# Designing a minibinder against Rubritalea ACP phosphodiesterase

A tryptophan, with its broad ring and hydrogen-bonding nitrogen, marks this site on ACP phosphodiesterase from Rubritalea. Several arginines and a lysine-bearing loop also line the site, which faces an 87-residue helical minibinder. Every structure and outcome here is predicted by a model, with no binding measured.

Target sequence: MNYLAHIALAHPSPASQMGNFLGDFAKGTREALRAEWPDELVDGLMMHRAIDSFTDSHPSFIASKQLIDPSRRRLGGIAIDIFYDHFLSQHWSRFHHEPRQSFIGEFYQTLEAHPQWWVGGFGNVYQMLRDEDWLSCYLQKDGIQLTLNRISRRNRSWISPVANCYDDFLRHYAQFEEHFLALYPDLQQHAATLSNDTGH

Starting binder: DFDEIFDRLFEVETIILRSLREAKRLVDKVIEEVSRMSGGEASKRILKLLRKILKVLERLEDIVEELFDDLFEAVFEEQEEEKKKQQ

Computed backbone of the complex, before any changes:
């Protein structure tokens, strides 16, 4: 899953949402991170990793990876995470009570109110994420293309074919949507068990 | 052909990183267990060594990630050169 899904699946507290949002920016084990960061933030960082692990092993996610052209299938995990935030955005009211734009706006306020929690290199990315409104852009197909192009240009050259996954997205749109709709309820149920397990 | 090379190398990296991350998780769990013990001199020495092991595992993970990133770049460059020869 990508940024929007991780925030949406988090415990509703600011620290849990921030930890889940920032998971990819944090390196190290739970023990190492707890030496530097508040416990609830670290719990969110670990929840992010657990959500990604569950997603990566899910039959629907594996089926989605097979739809990616073989020449770029190694990049499929990156691309499909973005595709699934698109389908979350499209089906938002089916899964979440709060209007999507209100939820995103509230999270931006939370993010900006807690700069002391900006782990890793997030501070270097914040301005671009905000100026380009990364959380809102998933709703439109053009926003997915923009996101893939950004990743293609801002990383090592071997990642650049990820931009071409937009062709797979369009070609197999209904199948990716079906896979997401099968996966996301299972992921919500799994996330709920993580939120209730505060002793880890 | 190059796609198969990418797939095999990606699989190798995945196995290595998964193993390193599991080892880090287990070391972290042992640190937690020892930290609950009475804080004797032996416990302090054990924790110090476990934290060193954890640090080494973190460095290995970074090294593996950097090496495979460079390796993937080299494979990609070779693939692009081959395409030019066939155009």
């Amino acid at each position: 899953m990508n940024y929007l899904a991780h925030i949406a699946l988090a415990h509703p507290s600011p620290a849990s949402q921030m930890g889940n949002f920032l998971g990819d920016f944090a390196k190290g084990t739970r023990e190492a991170l707890r030496a530097e960061w508040p416990d609830e933030l670290v719990d969110g960082l670990m929840m992010h990793r657990a959500i990604d692990s569950f997603t990566d092993s899910h039959p629907s996610f594996i089926a989605s990876k097979q739809l990616i052209d073989p020449s770029r299938r190694r990049l499929g995990g990156i691309a499909i995470d973005i595709f699934y935030d698109h389908f979350l955005s499209q089906h938002w009211s089916r899964f979440h009570h709060e209007p999507r734009q209100s939820f995103i706006g509230e999270f931006y306020q939370t993010l900006e109110a807690h700069p002391q929690w900006w782990v890793g290199g997030f501070g270097n990315v914040y301005q671009m994420l905000r100026d380009e409104d990364w959380l809102s852009c998933y709703l439109q197909k053009d926003g997915i293309q923009l996101t893939l192009n950004r990743i293609s240009r801002r990383n090592r050259s071997w990642i650049s074919p990820v931009a071409n996954c937009y062709d797979d997205f369009l070609r197999h749109y209904a199948q990716f949507e079906e896979h997401f709709l099968a996966l996301y309820p299972d992921l919500q149920q799994h996330a709920a068990t993580l939120s209730n397990d505060t002793g880890h | 052909d190059f796609d198969e090379i990418f797939d095999r190398l990606f699989e190798v990296e995945t196995i290595i990183l998964r193993s390193l991350r599991e080892a880090k998780r287990l070391v972290d769990k042992v640190i937690e267990e020892v930290s609950r013990m009475s804080g004797g001199e032996a416990s302090k020495r054990i924790l110090k060594l476990l934290r060193k092991i954890l640090k080494v595992l973190e460095r290995l993970e970074d090294i593996v990630e950097e090496l495979f990133d460079d390796l993937f770049e080299a494979v990609f460059e070779e693939q692009e050169e081959e395409k030019k020869k066939q155009q």

The starting design is the first lead. Residues belong to the binder unless labelled as the target's.

## F to V at position 10, E to Q at 61, D to N at 62

F10, on helix 1, grazes target R74. On helix 2, E61 has no steady partner and D62 forms a salt bridge with target K27. The mutant ranks higher and becomes the current lead. V10 packs against target R74, while Q61 and N62 hold no steady contacts. The compact valine may fit better, though shedding two negative charges could also matter.

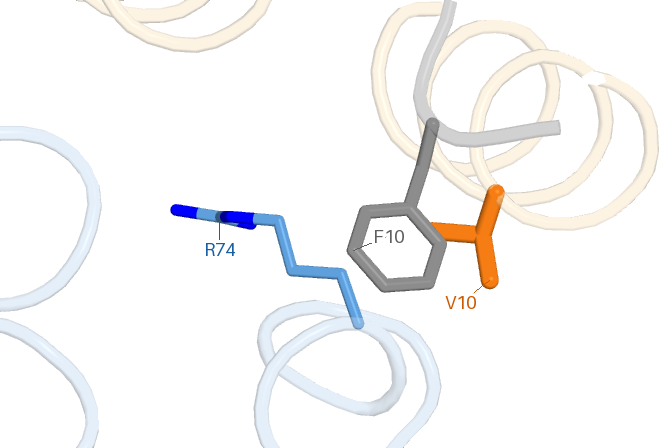
F to V at position 10 beside target R74, with the old side chain gray, the new orange and the target blue. Only one of the repeated predictions is pictured each time, with dashes for its possible hydrogen bonds; the description keeps to bonds found in a majority of the models.

## F to Y at position 6, R to M at 51, F to V at 76

F6 rests on target R74. On helix 2, R51 salt-bridges target E31 and F76 covers target S157, W158 and P161. Predicted affinity is far lower, and no reliable pose emerges. Losing the charge pair or the large ring at 76 could explain this.

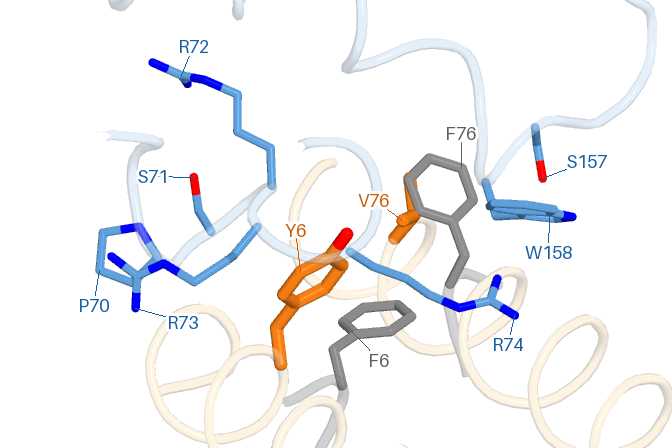
F to V at position 76 and F to Y at 6, with target R74, S157 and W158.

## F to K at position 6, V to A at 10, R to K at 21, E to I at 58

F6 and V10 share target R74, R21 hydrogen-bonds to target S53, and E58 lies against target G28 and T29. These swaps are computed to be highly unfavorable, leaving the binder's placement uncertain. Lysine probably repels target R74, and alanine offers it less surface.

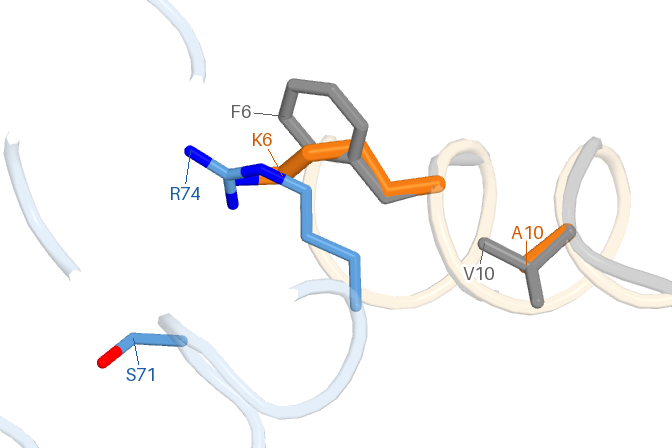
V to A at position 10 and F to K at 6, overlaid on the earlier pose near target S71 and R74.

## F to Y at position 6, R to M at 21, K to Y at 24, F to Y at 76

The phenylalanines touch target R74 and the patch around target W158. R21 meets target S53, while K24 has no steady partner. This mutant outperforms the current lead in silico and replaces it.

Y6 and Y76 preserve the rings' contacts, M21 packs on target R49, and Y24 reaches target T29. Trading two positive charges for neutral packing surface plausibly suits this arginine-rich site.

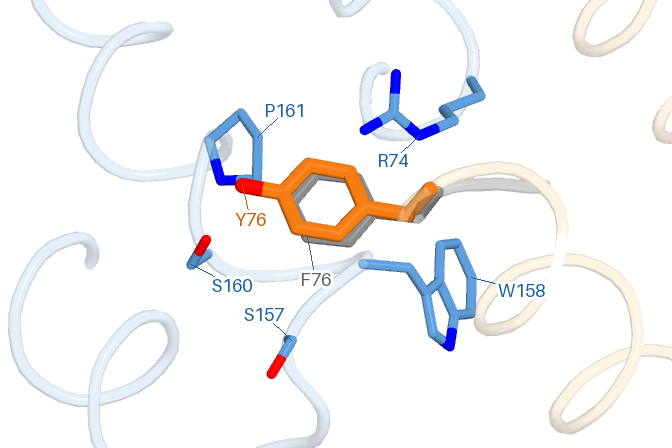
F to Y at position 76, with target S157, W158 and P161.

## D to H at position 3, M to Q at 21, E to H at 32, F to G at 72

D3 touches target P70, M21 meets target R49, E32 brushes target G199, and F72 leans on target W158. The mutant ranks far lower, without a dependable pose. Glycine is a likely culprit, since it removes the ring and tends to loosen helices.

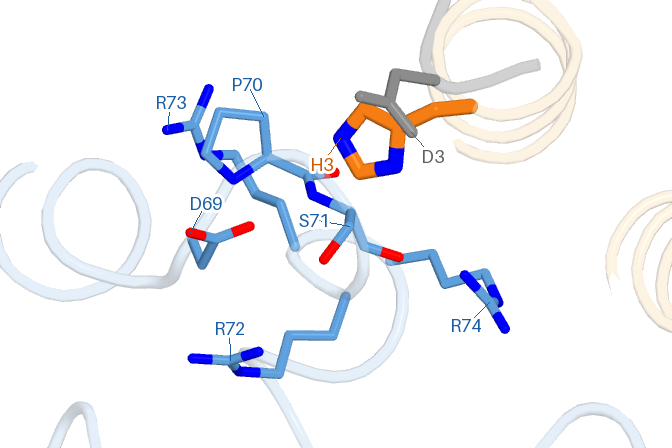
D to H at position 3, overlaid on the earlier pose near target P70 and S71.

## Y to F at position 6, L to F at 54, E to P at 73

Y6 contacts target R74 and L54 contacts target T29. E73 packs along target R156 to W158, hydrogen-bonding to the backbone of target S157 and W158. The swaps are expected to hurt badly, and the model cannot place the binder with confidence. Proline cannot make those bonds and may kink helix 2; F54 could also crowd the target loop.

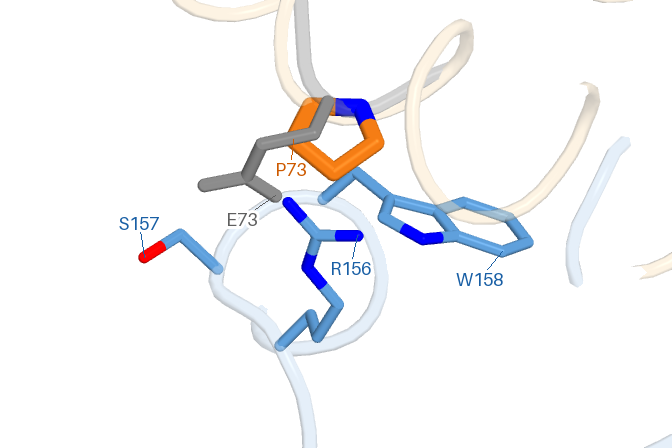
E to P at position 73, overlaid on the earlier pose beside target R156, S157 and W158.

## R to M at position 51, K to R at 55, E to D at 73

R51 pairs with target E31, K55 has no steady partner, and E73 grips the target backbone. Predicted affinity falls sharply, with no trustworthy pose. Aspartate may be too short for those hydrogen bonds, and M51 again appears in a much poorer mutant.

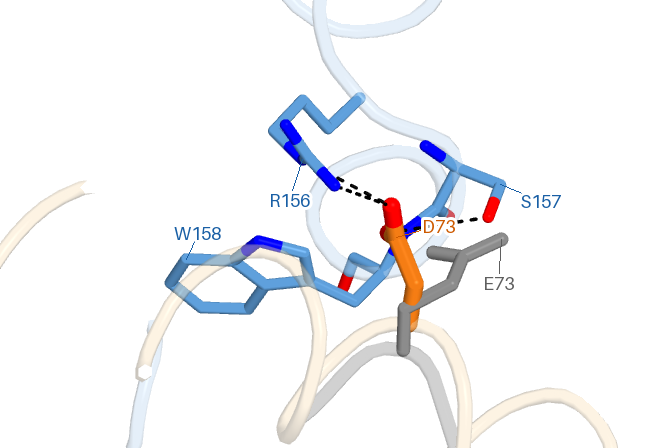
E to D at position 73, with target R156, S157 and W158.

## D to E at position 3, V to T at 10, F to I at 72

D3, V10 and F72 pack on target P70, R74 and W158, respectively. In silico, the mutant underperforms severely and finds no convincing pose. Isoleucine's lack of a flat face for the tryptophan, or threonine's polarity, may be responsible.

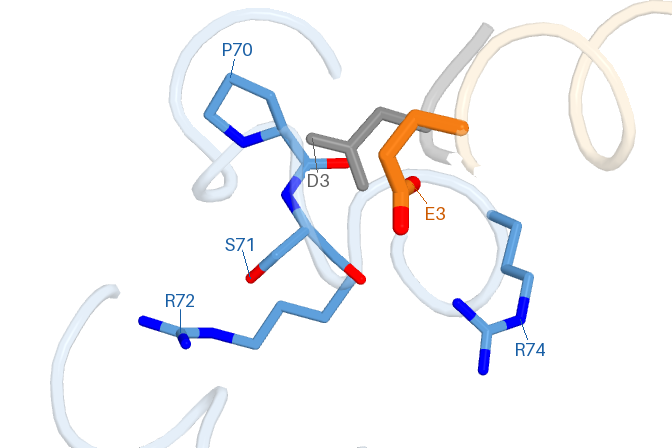
D to E at position 3, near target P70, S71 and R74.

## D to S at position 3, E to D at 58, D to F at 70

D3 sits against target P70 and E58 against target G28, while D70 salt-bridges target R156. The result is computed to be strongly unfavorable, and the pose is unresolved. Phenylalanine puts bulk where a polar partner for arginine stood, one possible cause.

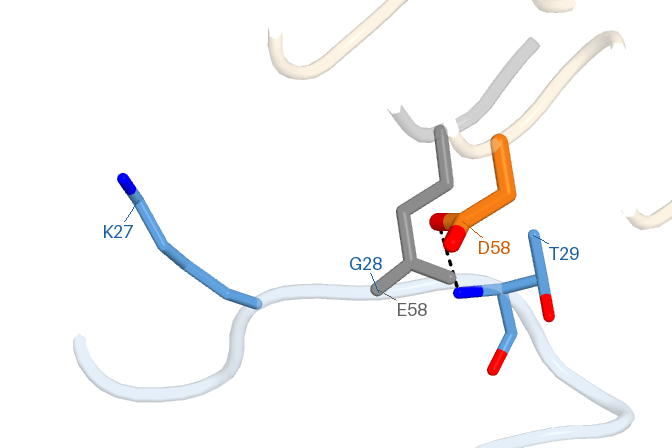
E to D at position 58, beside target K27, G28 and T29.

## D to P at position 3, A to G at 23, K to R at 55, E to Q at 73

D3 meets target P70 and E73 bonds to target S157 and W158; A23 and K55 lack steady contacts. The mutant ranks lower. P3 keeps its contact and Q73 keeps the hydrogen bonds, so contacts explain little. Proline and glycine may destabilize helix 1.

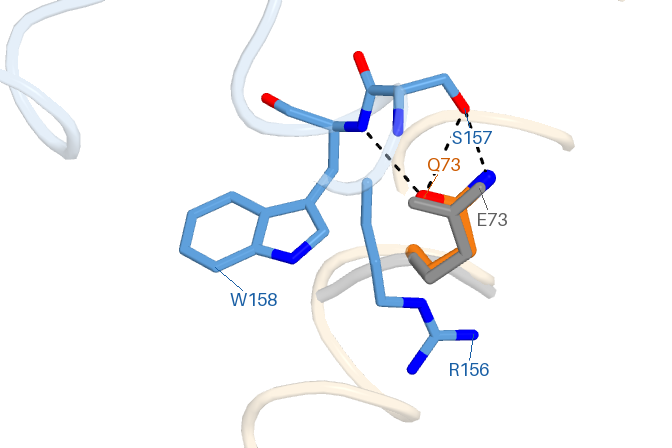
E to Q at position 73, with target R156, S157 and W158.

## E to K at position 41, L to G at 54, E to Q at 73

On helix 2, E41 has no steady partner, L54 rests on target T29, and E73 bonds to target S157 and W158. Predicted affinity is far higher, and all three swaps pass into the new lead.

K41 stays free, Q73 retains the hydrogen bonds, and G54 only skims target T29. Meanwhile Y24 gains packing and a backbone hydrogen bond at target G28, and V27 reaches target T29. Removing leucine may let the loop settle against helix 1, though no mutant tests that swap alone.

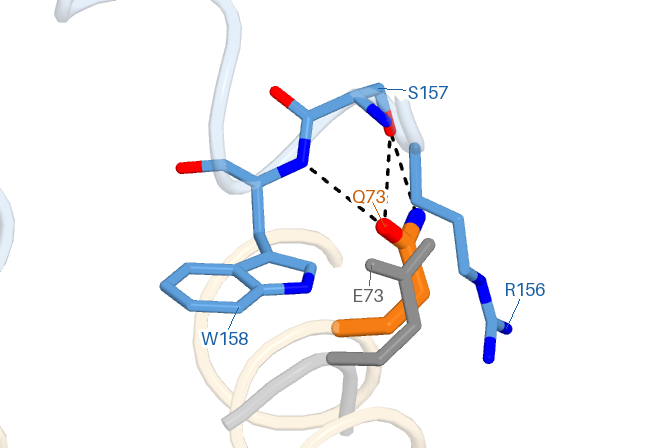
E to Q at position 73, alongside target R156, S157 and W158.

## D to K at position 28, Q to R at 61, D to E at 69, F to I at 72

D28 hydrogen-bonds to the backbone of target R30 and E31, and Q61 now touches target K27. D69 salt-bridges target R156 and, like F72, contacts target W158. The mutant ranks far below the current lead, with no credible pose. Lysine cannot accept D28's hydrogen bonds, and R61 may repel target K27.

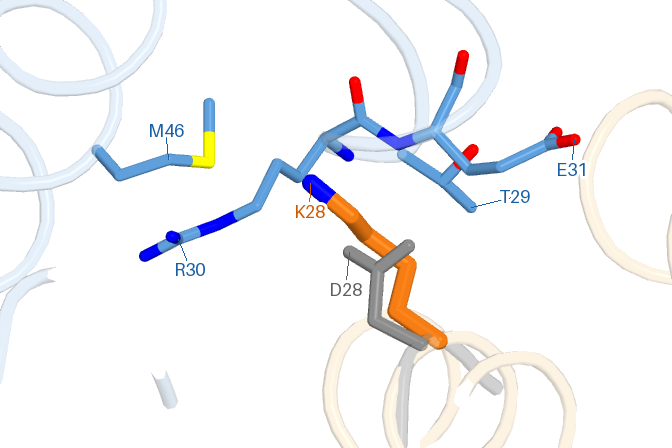
D to K at position 28, overlaid on the earlier pose near target T29, R30 and E31.

## R to K at position 8, E to V at 58, D to N at 70

R8 has no steady partner, E58 lies on target K27 and G28, and D70 pairs with target R156. Predicted affinity is essentially unchanged, so the current lead stays. V58 still touches target K27, though Y24 loses its hydrogen bond. N70 hydrogen-bonds to target R156, suggesting that a neutral polar group can serve here.

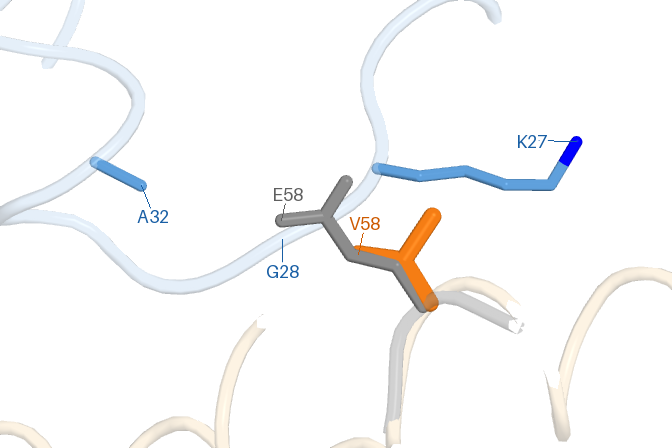
E to V at position 58, with target K27, G28 and A32.

## Y to W at position 6, E to N at 32, D to Y at 69, Y to I at 76

Y6 meets target R74, E32 is free, D69 bonds to target R156 and W158, and Y76 spans target S157, W158 and P161. This combination underperforms by a wide margin in silico.

W6 adds contact with target W158, and R18 gains a salt bridge to target D56. However, Y69 only grazes target R156, I76 retains just target W158, and D3 and V10 lose their contacts. Those losses probably outweigh the gains.

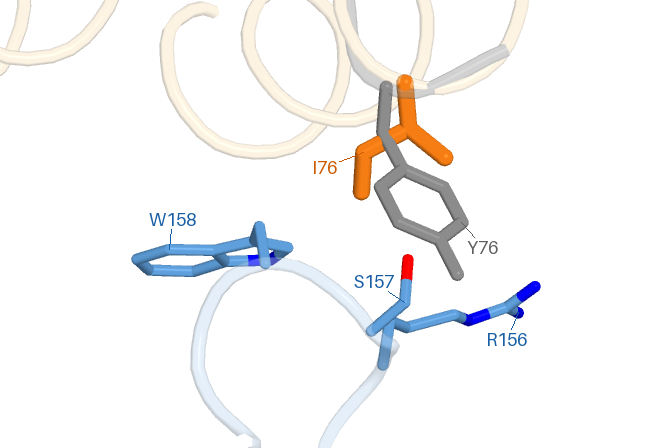
Y to I at position 76 beside target R156, S157 and W158, with the old binder overlaid on the new pose.

## M to Q at position 21, I to M at 31, F to R at 72

M21 packs on target R49, I31 on target E31, and F72 on target W158. The swaps are computed to be unfavorable. M31 adds target T29 and R72 still meets target W158, but Q21 nearly loses target R49. Reduced packing there, or positive charge near target R156, may be the cost.

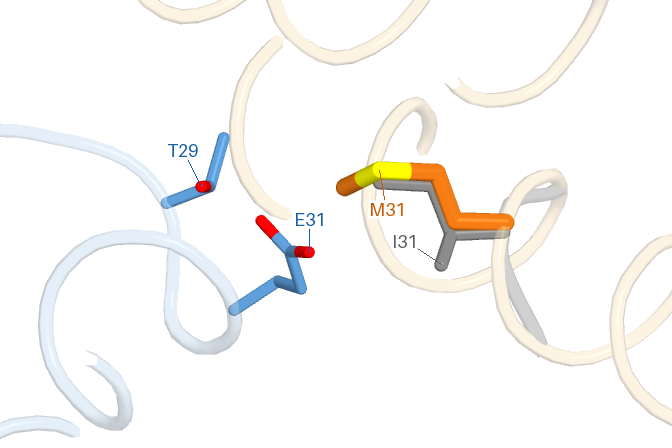
I to M at position 31, with target T29 and E31.

## What the predictions favor

The best design is the lead that introduced K41, G54 and Q73. It ranks far above the start, with a confidently modelled interface.

Final binder: DFDEIYDRLVEVETIILRSLMEAYRLVDKVIEEVSRMSGGKASKRILKLLRKIGKVLERLQNIVEELFDDLFQAVYEEQEEEKKKQQ

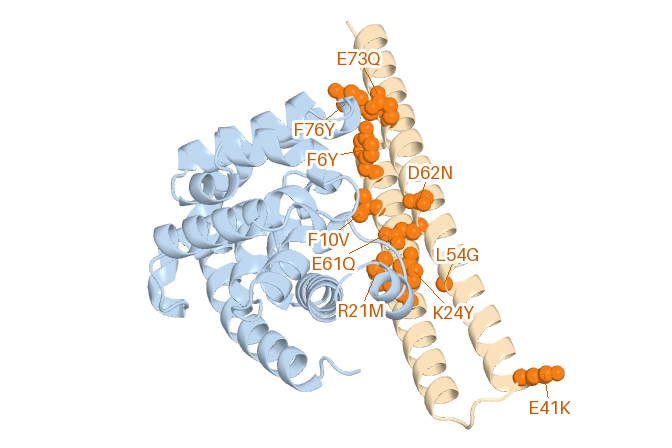
The final complex, with the target pale blue, the binder pale orange and changed side chains as orange spheres.

Because swaps come in groups, each preference is an inference. Around target R156 to P161, the predictions favor aromatic rings at 72 and 76, aspartate at 69, aspartate or asparagine at 70, and glutamine or glutamate at 73 to reach the backbone.

Target K27 to E31 appears to want Y24 and D28 for backbone hydrogen bonds, R51 for a salt bridge, and little bulk at 54. In the final model, N62 and E65 also provide polar partners for target K27. The target's R74 and R49 suit neutral packing: tyrosine or phenylalanine at 6, valine at 10 and methionine at 21.

The predictions argue against adding positive charge beside the target's basic residues, removing the rings on target W158, and shortening the side chain at 73 or replacing it with proline.